Fifteen-residue neighbourhoods and single side chains: an antibody Fv on a bacterial LIM domain

The antibody Fv in this account covers a surface of its target that is rich in aromatic and histidine side chains, with acidic residues set among them. The target is a LIM zinc-binding domain-containing protein from Bacteria, and LIM domains are small folds held together by bound zinc. All structures and binding effects here are computed, not measured, and may be wrong.

Target: MADWRLFNQENYLKDQRLKFQSFVIEHESWDHDHCSFCFARISPYDIEVAYCTEDGHHWICPDCYEDFKDQFNWTLIKE
Starting design: VH: DVQLQESGPGLVKPSQSLSLTCSVTGYSITRGYDWSWIRQFPGNKLEWMGYISYDGDTNFNPSLKSRFSITRDTSKNQFFLKLNSVTTEDTATYYCTRSLHGQGLFDFWGQGTSVTVSS VL: DIQLTQTTSSLSASLGDRVTISCRASQDINGFLNWYQQKPDGTVKLLIYYTSHLQSGVPSRFTASGSGRDYSLAISNLEQEDIATYFCQQNFEPPYTFGGGTKLEIK

The two are predicted to dock like this:
């Protein structure tokens, strides 16, 4: 196993369209999230700016984006 | 922060069904995570029972599949367990918890609710 | 199913000690081994994921290591709040399974 971050994550994340955006607490009940690969905490007080899938369900930290972007064929969309 | 709270009856008779509710605050159960039930038997053994994912898909421990189901009410941000035909071997503390989708890494747990199956 | 064995079911130690808790898997799990703390009141907290990564908010006196089938959790400078039962858990493949737990007591 070359990289533990990739285990079981590939099928739903390949070919995704990603937005590079600040994590914003839109509702007080949603104060953080985690990177889908390394579990790093994404919040205004941790990793504030990261990638999110277009549907809003999955976050990817900048380090994992740079490490895996070629493998996953991501499209960065503006917005 | 996300908080999970189990509720339901503490005593169930053999052959009846066990129903429990997990109430979630601080995160939507429709966003990016799998929502699990884990139980702890007397003597500390923990057993992952299964999950309902953010999109409604379910995955159950094969040991329970014919007796066990998980459903949800997204308008109340709750998910539920139902375990049919219980026996004294189902006596346990039941926890609800979540994991990042596909990972089986349980980062927030409820307080647990004790369930006794007894005549 | 993958079995996880914590051969030590309880440990007694003094404040300020260092303790080590072992976990052995029935097969190679490639580092997919996590550690949880269950306090006496039943509350459960994730401590360590993927062998050695500290969960946010966990004190740095918790460390962990391992590979293949053999994993360990170490707690340095024991404090009263560390009285708990510690569980290993594998997420290499479903069904996800846990070790039997190691209860830490202060003598």
């Amino acid at each position: 196993m070359a990289d533990w971050r990739l285990f079981n994550q590939e099928n739903y994340l390949k070919d995704q369209r990603l937005k590079f955006q600040s994590f914003v607490i839109e509702h007080e009940s949603w104060d953080h999230d985690h990177c889908s690969f390394c579990f790093a905490r994404i919040s205004p007080y941790d990793i504030e700016v990261a990638y999110c899938t277009e549907d809003g369900h999955h976050w990817i930290c900048p380090d994992c984006y740079e490490d895996f972007k070629d493998q996953f064929n991501w499209t960065l969309i503006k917005e | 922060d996300v908080q999970l709270q189990e509720s339901g009856p503490g005593l169930v008779k053999p052959s009846q069904s066990l129903s429990l509710t997990c109430s979630v605050t601080g995160y939507s159960i429709t966003r990016g995570y799998d929502w699990s039930w884990i139980r702890q038997f007397p003597g500390n053994k923990l057993e992952w029972m299964g999950y309902i994912s953010y999109d409604g898909d379910t995955n159950f421990n094969p040991s329970l599949k014919s007796r066990f189901s998980i459903t949800r009410d997204t308008s109340k941000n709750q998910f539920f367990l139902k375990l049919n035909s219980v026996t004294t071997e189902d006596t346990a503390t039941y926890y609800c918890t979540r994991s990042l989708h596909g990972q089986g890494l349980f980062d927030f747990w409820g307080q647990g609710t004790s369930v006794t199956v007894s005549s | 199913d993958i079995q996880l064995t914590q051969t030590t079911s309880s440990l007694s130690a003094s404040l300020g000690d260092r303790v080590t808790i072992s976990c052995r898997a029935s097969q190679d799990i490639n580092g997919f081994l996590n550690w949880y703390q269950q306090k006496p009141d039943g509350t459960v907290k994730l401590l360590i994921y993927y062998t050695s990564h500290l969960q946010s908010g966990v004190p740095s006196r918790f460390t962990a290591s391992g590979s293949g089938r053999d994993y360990s959790l170490a707690i340095s400078n024991l404090e009263q709040e560390d009285i708990a039962t510690y569980f290993c858990q594998q997420n290499f493949e479903p069904p996800y399974t846990f070790g039997g737990g190691t209860k830490l007591e202060i003598k």

Binder residues carry the prefix H: or L: for their chain, target residues carry none, and numbering runs sequentially along each chain. In the starting model, the heavy chain's first two CDR loops lie over W30, D33, H57 and H58. CDR-H3 reaches Y12, H34 and F39, while the light chain covers W4 and F7 and also touches F39. The starting design is the first working design, the one against which each variant is compared.

The first variant carries L:S56A/L:F92V. L:S56, in CDR-L2, only grazes R41, while L:F92, in CDR-L3, packs against F7. The variant ranks about level with the working design, which stays as it is. L:V92 still packs against F7, which may be why the smaller side chain costs little, although H:S28 loses its contact with W30.

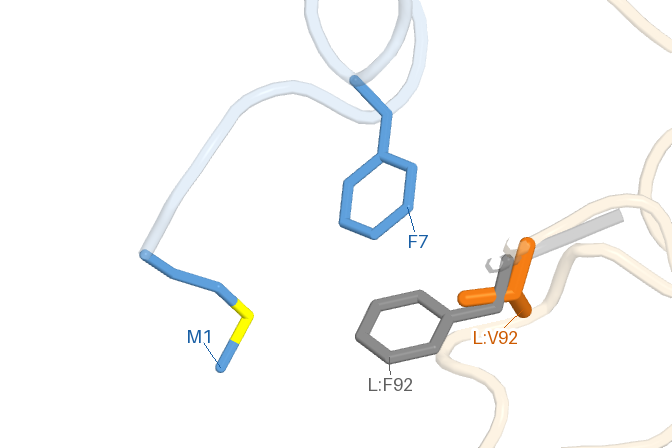
Close-up of L:F92V with target residues M1 and F7; the old side chain is gray, the new one orange and the target's residues blue. Throughout, dashed lines are the polar contacts of just the one model drawn; the text follows the consensus of the predictions, so the two can differ.

Next comes H:Y33R, in CDR-H1. H:Y33 hydrogen-bonds to D33. The mutation is predicted to impair binding severely, so it is not carried forward. The model gives no reliable placement for H:R33, so its contacts can't be read. Arginine's opposite charge to D33 evidently does not make up for the lost tyrosine in the prediction.

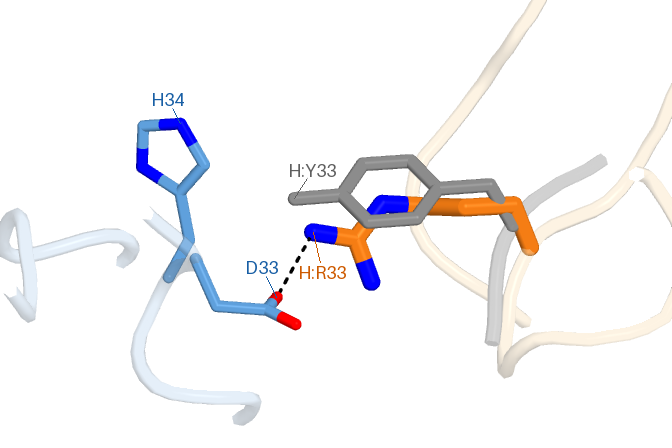
Close-up of H:Y33R with target residues D33 and H34.

The mutation H:Y54T falls in CDR-H2, where H:Y54 packs against H57 and H58 and hydrogen-bonds to H58. The predicted effect is close to neutral, and the working design is unchanged. H:T54 has no lasting contact of its own. Elsewhere H:R31 now packs on H57, the backbone of H:H101 hydrogen-bonds to Q9, and H:Q103 hydrogen-bonds to the backbone of F37; these gains may offset the loss.

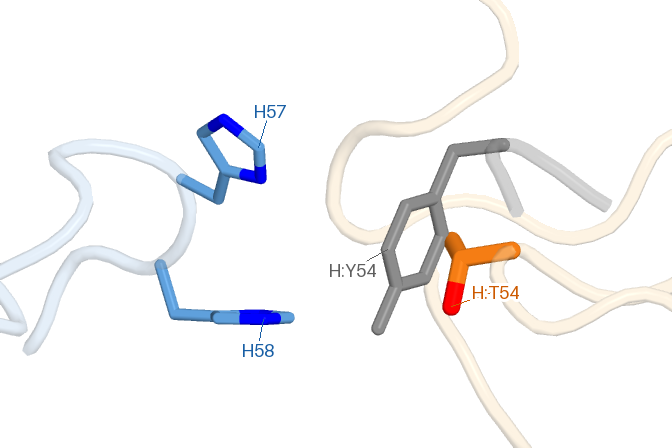
Close-up of H:Y54T with target residues H57 and H58.

On the light chain, L:Y50Q alters a CDR-L2 residue that packs against W4. Affinity is expected to stay about the same, and the working design stands. L:Q50 still lies against W4, so the ring itself is probably not essential here.

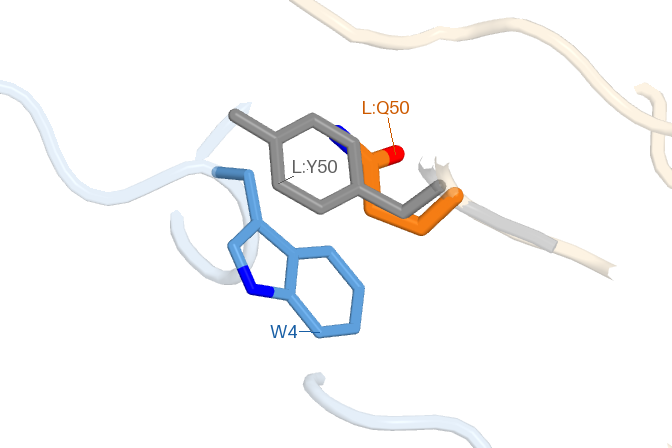
Close-up of L:Y50Q with target residue W4.

The variant L:H53R/L:S56N changes two more CDR-L2 positions. L:H53 packs against W4, and L:S56 just reaches R41. Together the mutations rank about even with the working design, which is kept. L:R53 holds the contact with W4 and L:N56 packs more fully on R41, but that extra contact brings no clear predicted gain.

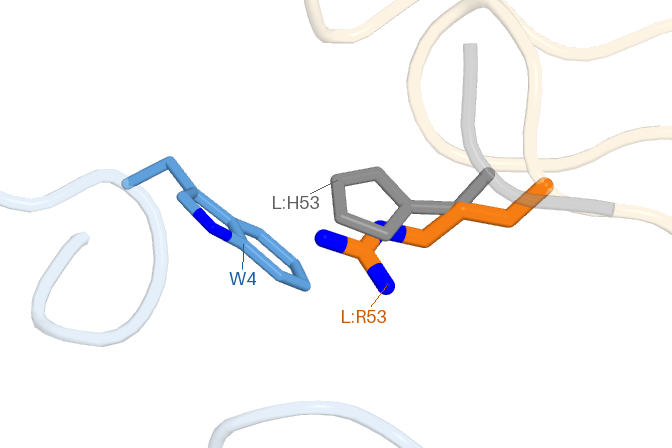
Close-up of L:H53R with target residue W4.

H:Q103D sits in CDR-H3, where H:Q103 makes only light contact with Q9 and S36. The variant is predicted to bind about as well as the working design, which does not change. H:D103 touches F39 lightly instead. One weak contact replaces another, which fits the flat result.

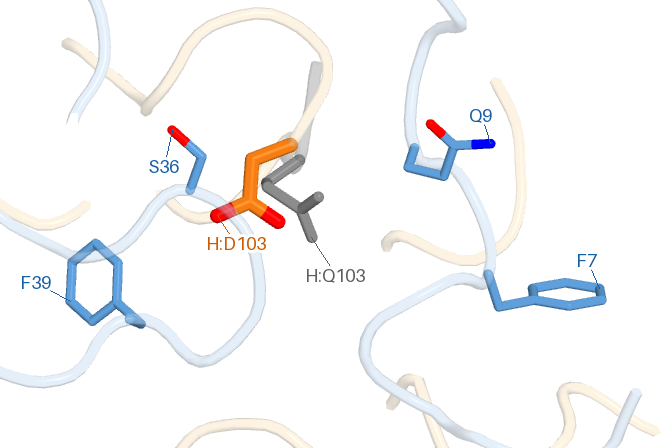
Close-up of H:Q103D with target residues F7, Q9, S36 and F39.

The same position is then tested with H:Q103V, again replacing a glutamine that lightly touches Q9 and S36. No real change in affinity is expected, and the working design remains. H:V103 keeps a slight contact with Q9; this small side chain probably reaches too little of the target to matter.

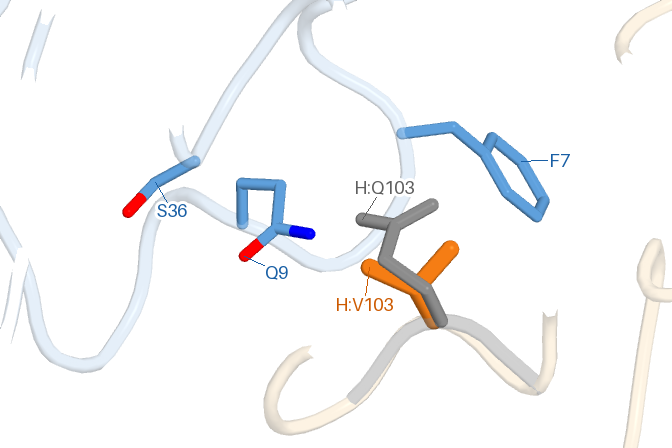
Close-up of H:Q103V with target residues F7, Q9 and S36.

H:R98N/L:Y49W pairs a CDR-H3 mutation with one in the light-chain framework. H:R98 skims H32 and H34, and L:Y49 packs against F39. The variant ranks worse and is set aside. Neither new residue is placed with confidence, so the contacts don't explain the drop or show which mutation is responsible.

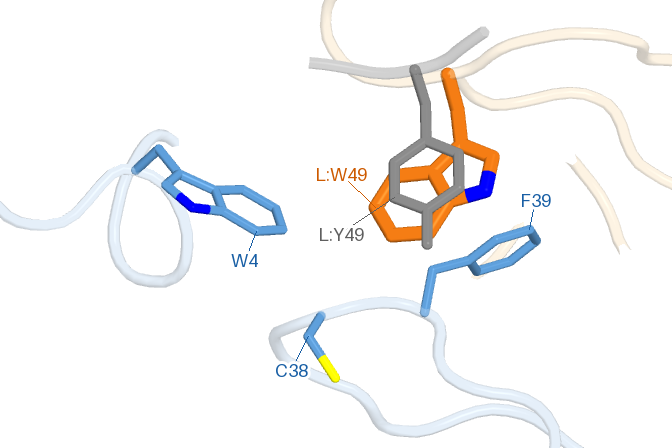
Close-up of L:Y49W with target residues W4, C38 and F39.

H:T30K/H:D107L joins a change in CDR-H1 to one in CDR-H3. H:T30 lightly touches H57, while H:D107 packs against F39. The pair is predicted to impair binding, and the working design is retained. The new side chains have no trustworthy positions, so the cause is open and the two effects can't be separated.

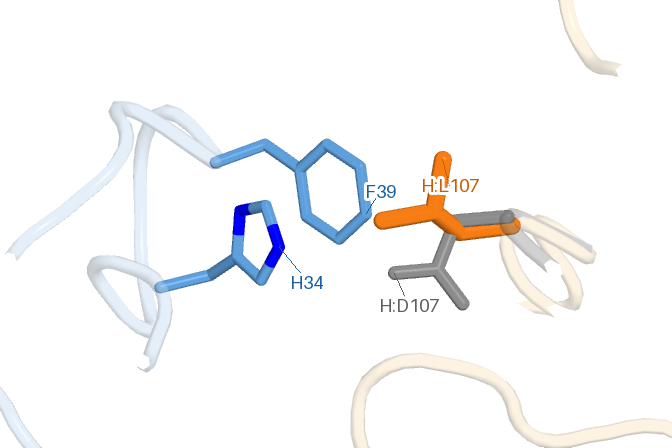
Close-up of H:D107L with target residues H34 and F39.

The variant L:N30K/L:F32Y changes two positions in CDR-L1. L:N30 has no steady contact with the target, and L:F32 packs against W4 and F7. The predicted effect is positive, and this variant becomes the working design. L:Y32 keeps both packing contacts and adds a side-chain hydrogen bond to the backbone of W4, a likely source of the gain. L:K30 still makes no steady contact, but it was not tested alone, so its share is unknown.

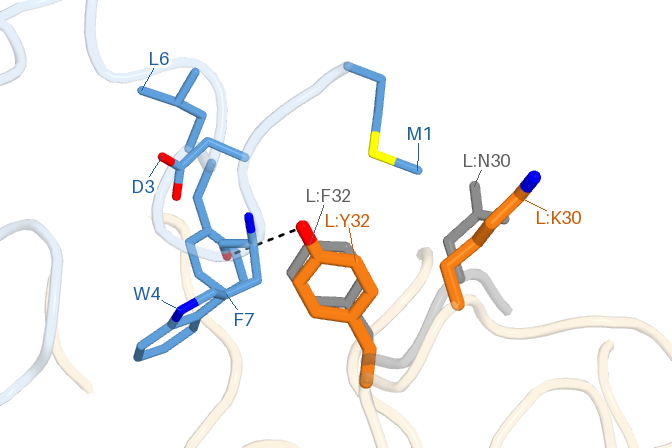
Close-up of L:F32Y and L:N30K with target residues M1, D3, W4, L6 and F7.

With those two mutations in place, H:R31I is made in CDR-H1. H:R31 packs against W30 and hydrogen-bonds to the backbone of G56. The mutation is expected to enhance affinity, and it is carried forward. H:I31 gives up the hydrogen bond but packs on both W30 and H57, and the backbone of H:D1 gains a hydrogen bond to D31. A greasy side chain probably suits these two ring-bearing neighbours better than a charged one.

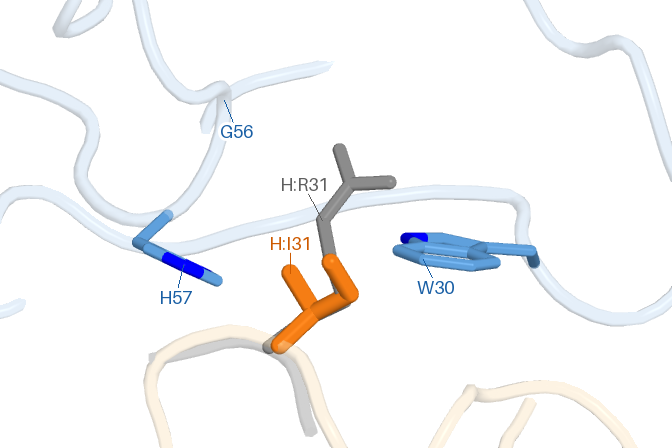
Close-up of H:R31I with target residues W30, G56 and H57.

H:G32D/H:G102L replaces two glycines, in CDR-H1 and CDR-H3. H:G32 lightly touches H57 and H58, and H:G102 does the same with F7. The variant ranks far worse, and the working design is kept. Neither new residue is placed reliably. Both mutations add a side chain where there was none, so crowding is a possible cause, though the pair doesn't show at which position.

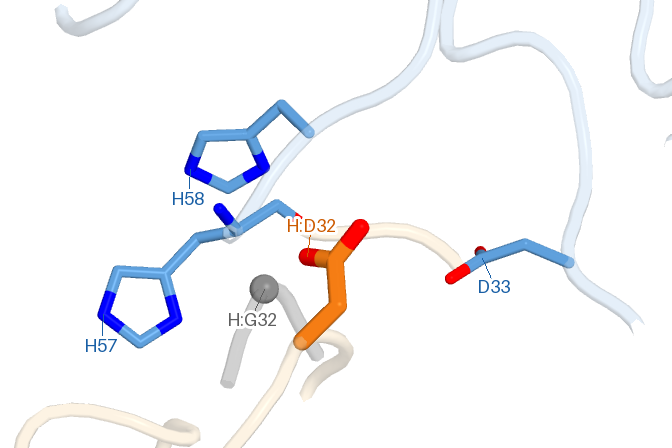
Close-up of H:G32D with target residues D33, H57 and H58.

H:I31R/H:L105P restores the original arginine in CDR-H1 and puts proline into CDR-H3. H:I31 packs on W30 and H57, and H:L105 packs on F39. Together they are expected to reduce affinity, so neither is kept. H:R31 regains its hydrogen bond to the backbone of G56 but loses H57, and H:P105 still touches F39. The hydrogen bonds from the backbone of H:D1 to D31 and from H:Q103 to the backbone of S36 disappear, while H:L100 gains packing on H34 and L:F92 on F7. The loss agrees with the earlier preference for isoleucine, but proline may share the blame.

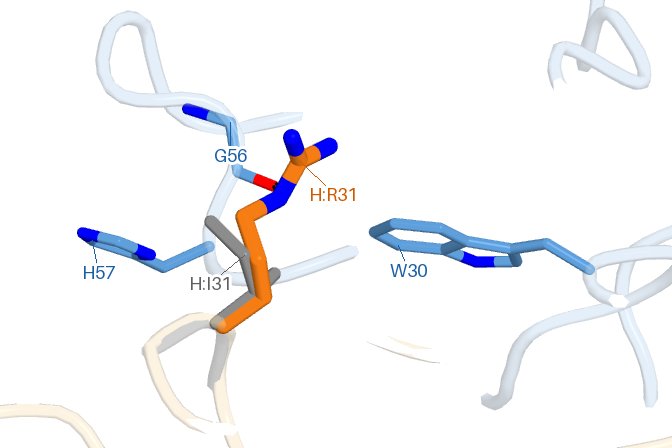
Close-up of H:I31R with target residues W30, G56 and H57.

H:Y54W returns to CDR-H2, where H:Y54 packs against H57 and H58 and hydrogen-bonds to H58. The predicted effect is strongly negative, and the working design is unchanged. H:W54 still packs on both histidines but lacks the hydrogen bond, and contacts from H:D1 to D31 and H:S28 to W30 are lost too. Since threonine also lacked that bond at little predicted cost, tryptophan's extra bulk is the likelier problem.

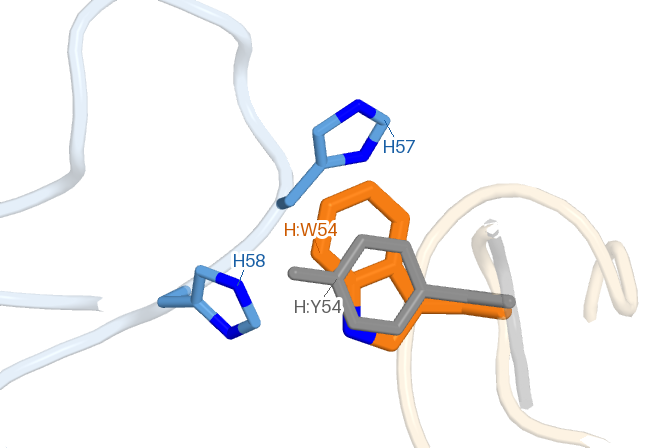
Close-up of H:Y54W with target residues H57 and H58.

H:Q103W revisits CDR-H3. In the working design H:Q103 packs on F7 and hydrogen-bonds to the backbone of S36. The variant ranks better and becomes the working design. H:W103 keeps that hydrogen bond and spreads over W4, F7, S36, F37, C38 and F39. H:L100 also packs on H34 and H:H101 on H58, while L:Y32 loses F7. A broad aromatic side chain probably suits this largely aromatic patch, where aspartate and valine found little to hold.

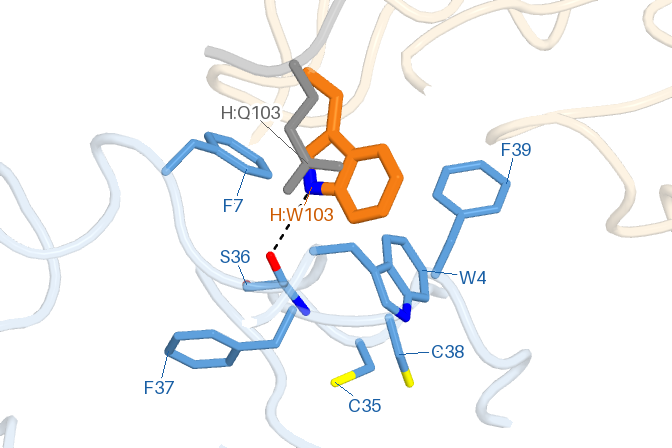
Close-up of H:Q103W with target residues W4, F7, C35, S36, F37, C38 and F39.

The best design overall is this one, carrying L:N30K, L:F32Y, H:R31I and H:Q103W. It ranks far better than the starting design, and its interface is modelled with confidence.

Final design: VH: DVQLQESGPGLVKPSQSLSLTCSVTGYSITIGYDWSWIRQFPGNKLEWMGYISYDGDTNFNPSLKSRFSITRDTSKNQFFLKLNSVTTEDTATYYCTRSLHGWGLFDFWGQGTSVTVSS VL: DIQLTQTTSSLSASLGDRVTISCRASQDIKGYLNWYQQKPDGTVKLLIYYTSHLQSGVPSRFTASGSGRDYSLAISNLEQEDIATYFCQQNFEPPYTFGGGTKLEIK

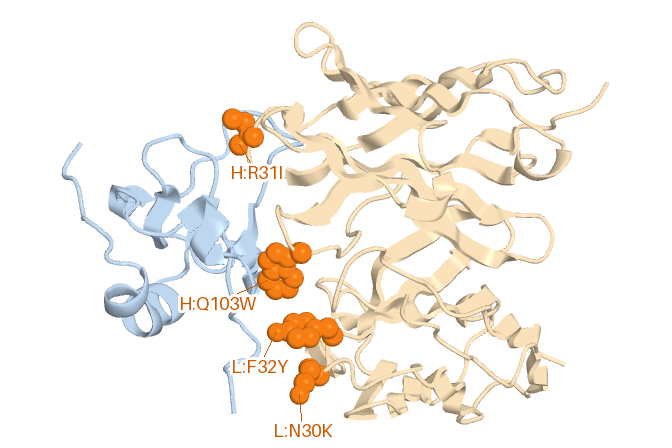
The whole final complex, with the target in pale blue, the binder in pale orange and the side chains that differ from the start as orange spheres.

For this target, the predictions favor a binder that meets its aromatic surface with well-fitted hydrophobic and aromatic side chains. Position H:103 does best with a large aromatic that can cover the patch from W4 to F39; small or acidic side chains there change little. H:31 favors a hydrophobic residue against W30 and H57 over arginine. At L:32, tyrosine looks better than phenylalanine because it can pack on W4 and also hydrogen-bond to its backbone, though that result came together with L:N30K.

H:Y33 is best kept beside D33, since arginine is predicted to do great harm. H:Y54 tolerates threonine in the prediction, but tryptophan should be avoided. The contacts of L:50 and L:53 with W4, and of L:92 with F7, survive the substitutions tried, so these positions offer some freedom. Changes at H:G32 and H:G102 carry high predicted risk, and those at H:T30, H:R98, H:L105, H:D107 and L:Y49 also call for caution. All of these were tested only in pairs, so which member of each pair does the damage remains unsettled.